The site on this target, a UGSC family (seleno)protein from Micrococcales, posed a problem of mixed chemistry. Acidic and basic side chains lay among small nonpolar patches and exposed backbone, so a nanobody had to cover the greasy surfaces while finding partners for the polar groups it buried. All structures and binding effects described here came from computation, not measurement.

Target sequence: MTAGILDPTISRSSTITTSDTRGTTIGTGTAPTGSPRVPELAGLRVGLLENTKRHAAEVLDAVGAALVEQQAEQPAGRRPIELVRLTKQNFAMPLEGELVERVVRDCDVVVIGVGDCGSCSAAAVADGIALEARGLPVAVVCTEAFDVTSRAMARLKGQSGFPYLLMPHPIANLTPDGIAERGRDLAARIGAHLTGAAA

Starting nanobody: QVQLQESGGGLVQPGGSLRLSCAASGTTIRRNRMGWYRQAPGKERELVASIIAERYTYYAESVEGRFTISRDNVKNTLYLQMNSLKPEDTAMYYCRDFTTDSWGQGTQVTVSS

This is the structural model for those sequences.
């Protein structure tokens, strides 16, 4: 019995067009359950949920700045992206309920980061899955050194295919210029992920 | 306390139409992410339509072009207009408010030839 079918509250509530499997809990009814993507970021509140790891806030701010800059290069008439800055209380624990409610209330899409340790990468993935179940498109950012732990948490939550983004490790030693570079590099990938573009 | 009450289900012939309503209390739905799910006998509950990120709509492929989600902010009510109904649309339909993580009790739609 797959815990994912029986217990993945996030997975079951978000299944879109994919499951024709019978509810005996059989099968594969464990299709990934991300929220539907948005067609574009224009006019949206983009949450930047940093986890207090060294430079995490700065990396996410650089992502936000790059997204805003990309928006400014578009034809006139598009509504501006609004950035919403949020901070976890504990990088190694799940989002607490009050912060979850604030994120869901105040954001239209969310960027979570940065998972640059074993516990924080696992927590970031778990938080991403939880927020997706609440109808928010989420981009989770971890460093390459923690792909294994990120994948393991996705698997534990019954969503082995849960998409998260990897950036080069480490981030703690980055200079201001290095942070800006990482933000620009991530922004295009994050935008594509949140909108479902490119595939 | 948030409450969602669905209505408008019933029995209809193939090709017919129904409009489901979901009256909300305890929250103002104007800016909430809202959606309609359905669960057919023996199948998993699936998202049929939603209002995404304040202003964008989503439809499952199986209903696109036939169903329309909308809301009336004065009446604080979410709607699902269902046209060109098919037997495979037979299911219990549930309203969900993602923002408050609330579910309605469901309304039955039966499409039979």
């Amino acid at each position: 019995m797959t815990a994912g079918i029986l217990d993945p509250t996030i997975s079951r509530s978000s299944t879109i067009t994919t499951s024709d499997t019978r509810g005996t809990t059989i099968g594969t009814g464990t299709a990934p359950t991300g929220s539907p993507r948005v067609p574009e970021l224009a006019g949206l509140r983009v949450g930047l949920l940093e986890n207090t790891k060294r430079h995490a806030a700065e990396v996410l701010d650089a992502v936000g700045a790059a997204l805003v800059e990309q928006q400014a290069e578009q034809p006139a008439g598009r509504r501006p992206i609004e950035l919403v800055r949020l901070t976890k209380q504990n990088f190694a624990m799940p989002l607490e309920g009050e912060l979850v409610e604030r994120v869901v209330r105040d954001c239209d899409v969310v960027v979570i980061g940065v998972g640059d340790c074993g516990s924080c990468s696992a927590a970031a993935v778990a938080d991403g899955i939880a927020l997706e179940a609440r109808g928010l498109p989420v981009a989770v950012v971890c460093t390459e050194a923690f792909d294994v732990t990120s994948r393991a948490m996705a698997r534990l939550k019954g969503q082995s295919g849960f998409p998260y983004l990897l950036m080069p490790h480490p981030i703690a030693n980055l200079t201001p210029d290095g942070i800006a570079e990482r933000g620009r590099d991530l922004a295009a990938r994050i935008g594509a992920h949140l909108t479902g573009a490119a595939a | 306390q948030v409450q969602l009450q669905e209505s408008g289900g019933g029995l209809v012939q193939p090709g017919g139409s129904l409009r489901l309503s979901c009256a909300a209390s305890g929250t103002t739905i104007r800016r909430n992410r809202m959606g309609w799910y359905r669960q057919a006998p023996g199948k998993e509950r699936e998202l049929v339509a939603s209002i995404i990120a304040e202003r964008y709509t989503y439809y499952a492929e199986s209903v696109e072009g036939r169903f329309t989600i909308s809301r009336d902010n004065v009446k604080n009510t979410l709607y699902l207009q269902m046209n060109s109904l098919k037997p495979e649309d037979t299911a219990m339909y549930y309203c969900r408010d993602f923002t408050t993580d609330s579910w309605g009790q469901g309304t039955q739609v039966t499409v039979s030839s």

Numbering runs sequentially along each chain, without an antibody scheme. Each variant was made from the template, the best design up to that point, and compared with it.

## Charge at position 99

T99E altered CDR3, where Thr99 rested against the target's Val104 and hydrogen-bonded through its backbone to Arg134. What T99E produced was much weaker predicted binding. No reliable placement emerged for the nanobody, perhaps because a carboxylate is costly to bury beside a valine.

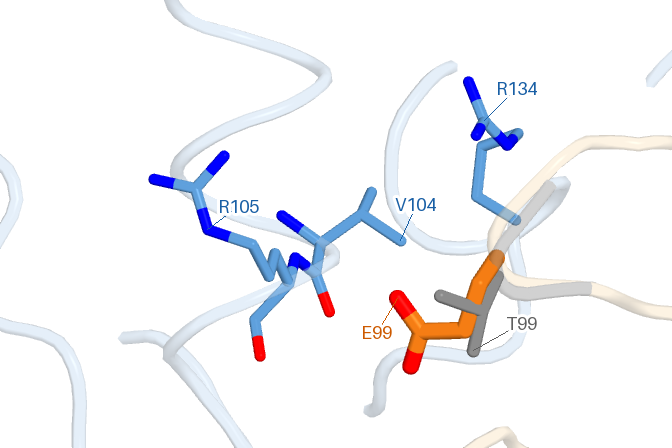
T99E near the target's Val104, Arg105 and Arg134, with the old side chain gray, the new one orange and target residues blue. Dashes in these pictures mark polar contacts in a single prediction; a bond that most other predictions lack is treated as absent in the text.

## Position 31 in CDR1

R31W replaced an arginine that lay near a like charge, the target's Arg45. With this mutation, the nanobody was predicted to bind far less readily. Its position on the target became uncertain. Removing a repulsion might have been expected to help, and the contacts did not explain the loss.

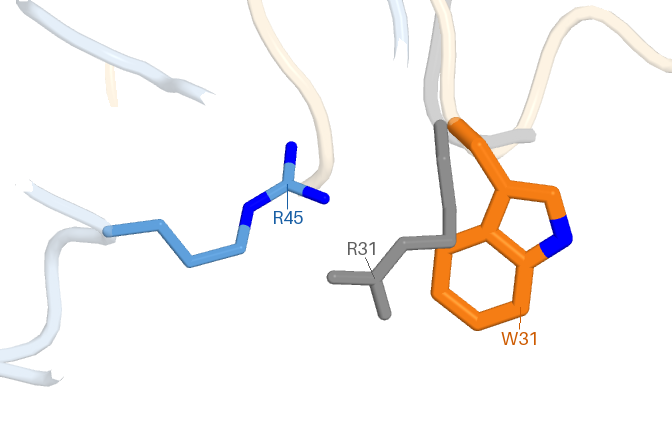
R31W beside the target's Arg45.

## Three neighbors in CDR3

F98Y, T99V and T100Y came together. Phe98 lay against the target's Arg134 and Gly135, Thr99 against Val104, and Thr100 only grazed Arg134. After these mutations, the computed affinity was higher, and the variant became the template.

Tyr98 and Val99 preserved their backbone hydrogen bonds to the target's Arg134, while Val99 also reached Arg105 and Tyr100 met Glu101. As the nanobody resettled, its Arg33 exchanged hydrogen bonds to the backbone of Val104 and Cys107 for ones to Asp108 and Gly135. Fuller coverage of the helical surface plausibly helped, though no single mutation could be credited.

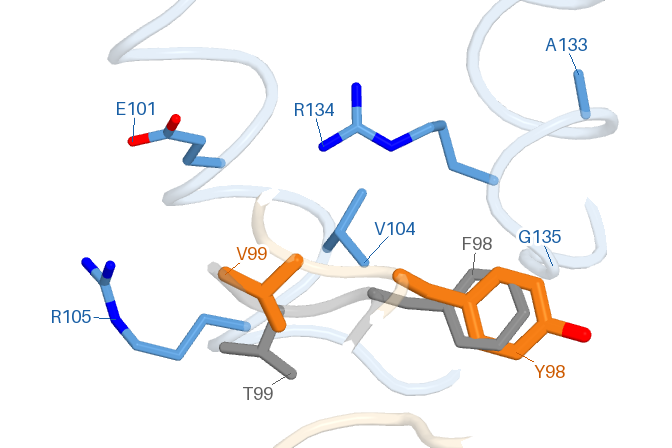
F98Y and T99V with the target's Val104, Arg105, Arg134 and Gly135.

## Positions 33, 55 and 59

R33G, R55F and Y59I were combined. Arg33 held the target backbone as just described, and Tyr59 had no lasting contact. Arg55 made a salt bridge to the target's Glu40 and a hydrogen bond to the Ala42 backbone, close to Arg79. The modelled verdict was strongly detrimental.

Gly33 lost touch with the target, Phe55 leaned on Arg79, and Ile59 brushed Ser13. Losing both arginines' polar bonds was the likely cost, but their shares could not be separated.

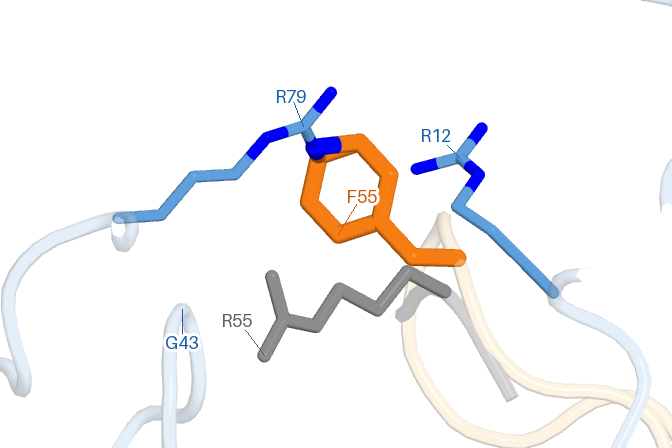
R55F with the target's Arg12, Gly43 and Arg79.

## Histidine at position 98

Y98H changed the ring that covered the target's Arg134 and Gly135. Built from the template, this variant was predicted to be the weaker binder. His98 still touched both residues and hydrogen-bonded to the Arg134 backbone, and the nanobody's Arg31 even gained a salt bridge to the target's Asp108. The smaller, more polar ring may have covered this surface less well.

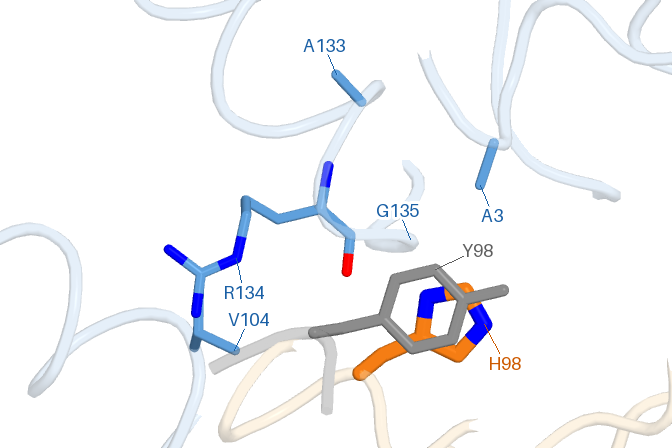
Y98H with the target's Ala133, Arg134 and Gly135.

## The hydroxyl at position 56

Y56F removed the hydroxyl from a CDR2 ring that contacted the target's Pro39 and Leu44. Carrying Y56F, the nanobody was probably a stronger binder, according to the prediction, and it became the template. In an adjusted pose, Phe56 kept those contacts and added Val38 and Glu40. A wholly nonpolar ring likely settled more easily into this largely hydrophobic patch.

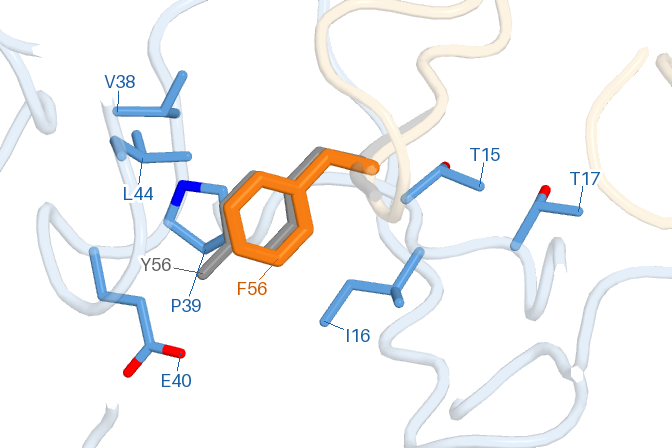
Y56F among the target's Val38, Pro39, Glu40 and Leu44.

## Positions 53, 59 and 98

A53G, Y59R and Y98W were applied together. Ala53 lightly touched the target's Leu44 and Asp108, Tyr59 grazed Thr17, and Tyr98 covered Arg134 and Gly135. What the trio produced was far weaker computed binding, with no dependable arrangement of the complex. Tryptophan may have been too bulky, or glycine may have loosened CDR2, but no mutation was isolated.

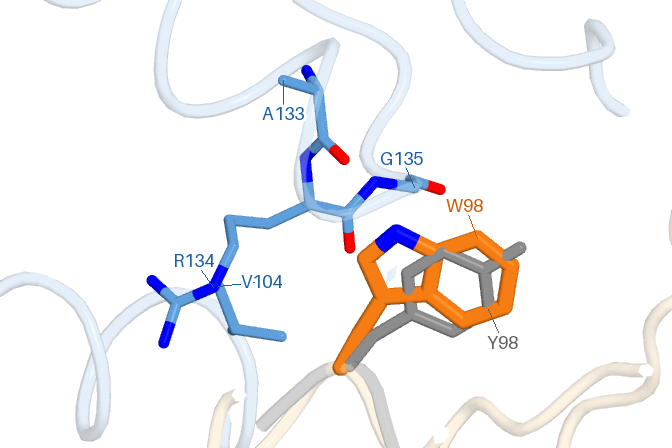
Y98W with the target's Val104, Arg134 and Gly135.

## Size at position 99

V99W enlarged the side chain nestled against the target's Val104 and Arg105. The nanobody was now expected to bind much less readily, and it could not be placed with confidence. Together with T99E, this suggested a spot suited to a compact, uncharged residue, whose backbone could stay close to Arg134.

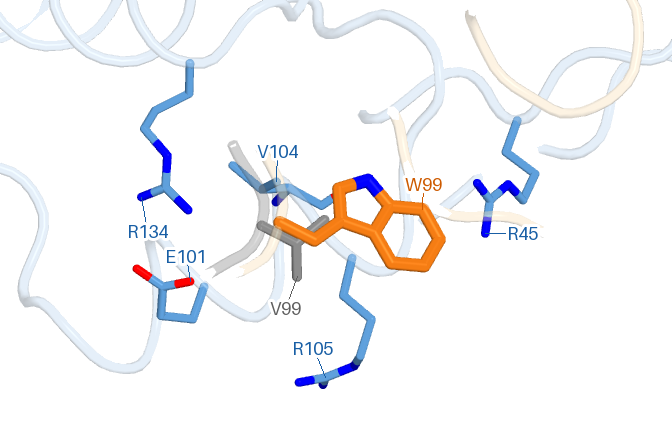
V99W beside the target's Val104, Arg105 and Arg134.

## Arginine at position 98

Y98R put a positive charge in place of the ring lying on the target's Arg134 and Gly135. After Y98R, the predicted affinity was much lower. Arg98 hydrogen-bonded to the Ala133 backbone but gave up the tyrosine's contacts. The nanobody's Arg96 lost its own bond to Ala133, and Ile52 left the target's Pro36. As with histidine, a polar replacement seemed a poor substitute for a six-membered aromatic ring, here with possible repulsion from Arg134 as well.

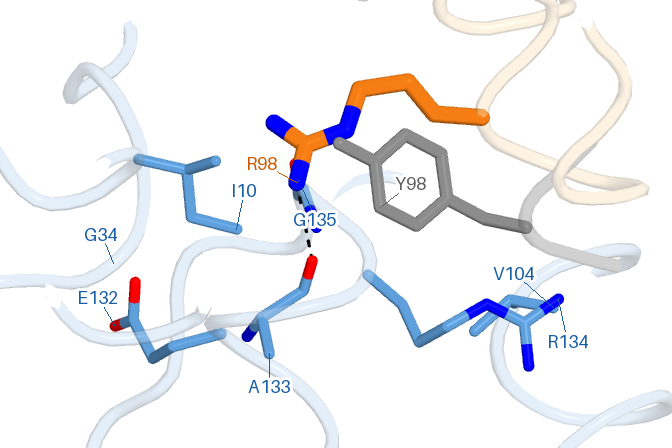
Y98R with the target's Ala133, Arg134 and Gly135.

## Position 100 in CDR3

Y100K replaced a tyrosine resting on the target's Glu101. The computed verdict was beneficial, and this variant became the template. Lys100 kept the contact and added a salt bridge, while a shift seated the nanobody's Ala53 against the target's Asp108. Lysine probably suited the position because its methylene chain could lie along the glutamate while its amino group paired with the charge.

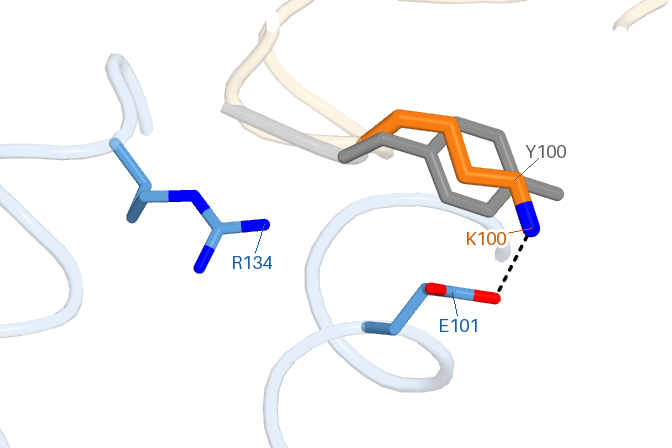
Y100K with the target's Glu101 and Arg134.

## Position 59 alone

Y59H changed a residue that had no persistent contact with the target. The variant was modelled as neither appreciably stronger nor weaker, and the template was retained. His59 also stayed out of the interface, which likely explained why the exchange mattered so little.

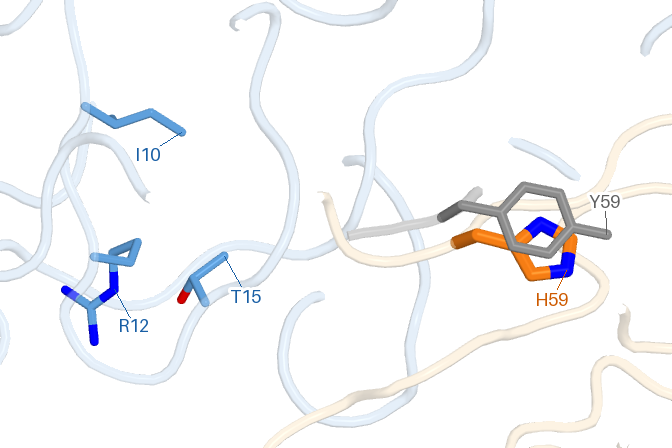
Y59H with the target's Ile10, Arg12 and Thr15.

## Positions 50, 55 and 59

S50N, R55K and Y59E were introduced together. Ser50 skimmed the target's Pro36, Arg55 bonded to Glu40 and Ala42 while lying against Arg79, and Tyr59 was free. Carrying these mutations, the nanobody was predicted to be a much weaker binder.

Asn50 now met the target's Pro36, but Ile52 lost it, and the nanobody's Arg33 switched backbone partners. Lys55 made neither of the arginine's bonds, yet remained near the positive Arg79. Charge alone may not replace a guanidinium's reach and multiple donors, although the accompanying mutations clouded that inference.

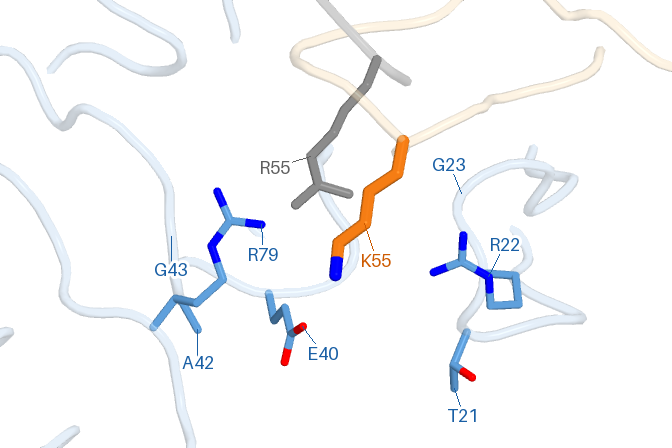
R55K with the target's Glu40, Ala42 and Arg79.

## Positions 57 to 59

T57I, Y58D and Y59R changed a stretch in which only Tyr58 held the target, at Pro36. What they produced was far weaker modelled binding. None of the new residues made a lasting contact, and the nanobody's Leu47 and Ile52 also came away from Pro36. Aromatic rings stack well on proline, so losing Tyr58 was a plausible, unproven cause.

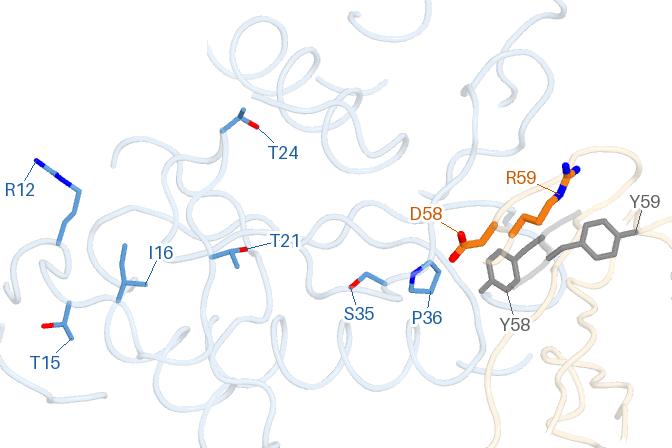
Y58D and Y59R with the target's Arg12, Ser35 and Pro36.

## Positions 52, 55 and 101

I52L, R55S and D101T altered three contacts. Ile52 touched the target's Pro36 and Val38, Arg55 bonded to Glu40 and Ala42, and the nanobody's Asp101 lay against Arg134. The variant was predicted to bind much less readily, and no trustworthy complex emerged. Serine was presumably too short to replace the arginine, but any of the three could have contributed.

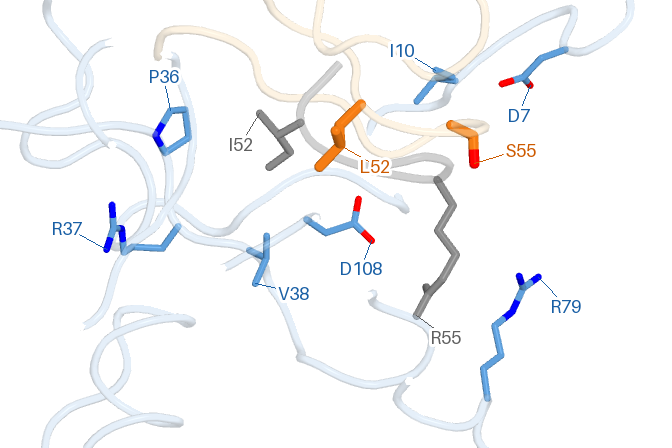
R55S and I52L with the target's Pro36, Val38 and Arg79.

## Charge at position 56

F56D replaced the ring now surrounded by the target's Ser14, Pro39, Glu40 and Leu44. After F56D, the expected affinity was far lower. The nanobody adopted a different pose, with Asp56 only grazing Leu44. A short carboxylate probably could not fill the patch and may have been repelled by Glu40, consistent with the preference for phenylalanine over tyrosine.

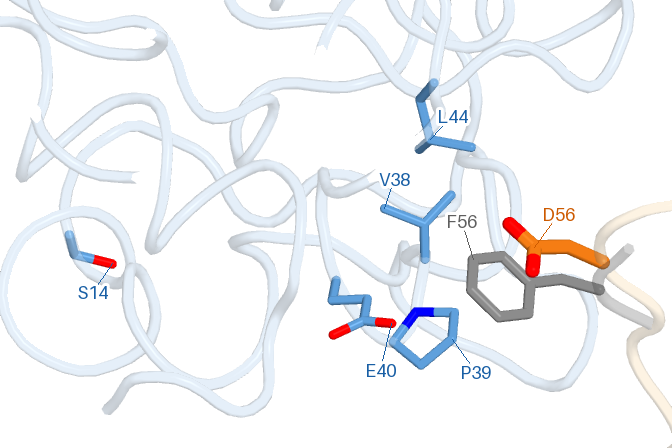
F56D with the target's Pro39, Glu40 and Leu44.

## Three arginines

R30L, R33N and R55Y removed three positive charges. Arg30 had no stable partner, Arg33 bonded to the target backbone at Asp108 and Gly135, and Arg55 engaged Glu40 and Ala42. The predicted verdict was severely detrimental, with the binding position left unresolved. The loss of Arg33 and Arg55 was again the likely reason, though neither was ever mutated alone.

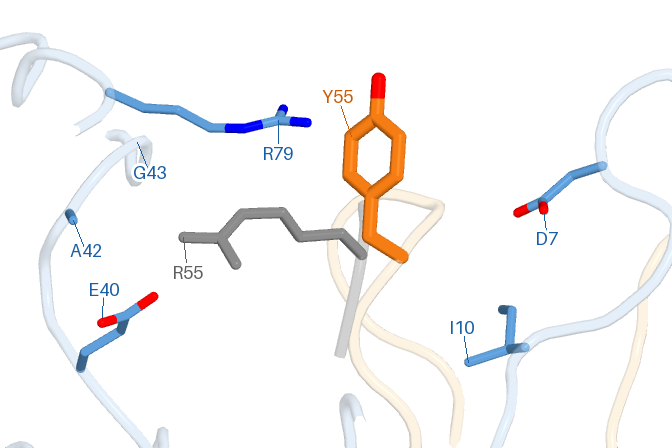
R55Y with the target's Glu40, Ala42 and Arg79.

## What the target favored

The best design carried F98Y, T99V, Y56F and, by way of tyrosine, lysine at position 100. Its modelled interface was confident, and its predicted binding was far better than the start's.

Final nanobody: QVQLQESGGGLVQPGGSLRLSCAASGTTIRRNRMGWYRQAPGKERELVASIIAERFTYYAESVEGRFTISRDNVKNTLYLQMNSLKPEDTAMYYCRDYVKDSWGQGTQVTVSS

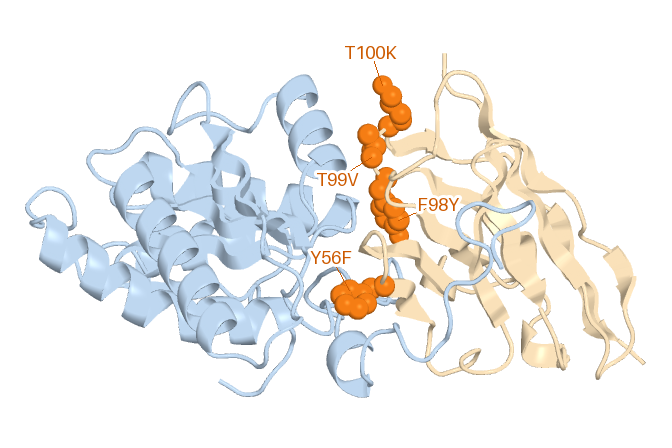
The final complex, with the target pale blue, the nanobody pale orange and side chains that differ from the start as orange spheres.

In CDR2, the predictions favored a nonpolar aromatic ring at position 56, against the target's Pro39 and Leu44. In CDR3, they favored tyrosine at 98 over Arg134 and Gly135, a compact uncharged residue at 99 against Val104, and lysine at 100 opposite Glu101.

Less directly, they supported keeping the nanobody's Arg33 for the target backbone, Arg55 for Glu40 and Ala42, and the Leu47, Ile52 and Tyr58 cluster around Pro36. Position 59 tolerated histidine. The predictions argued against aspartate at 56, histidine or arginine at 98, glutamate or tryptophan at 99, and tryptophan at 31.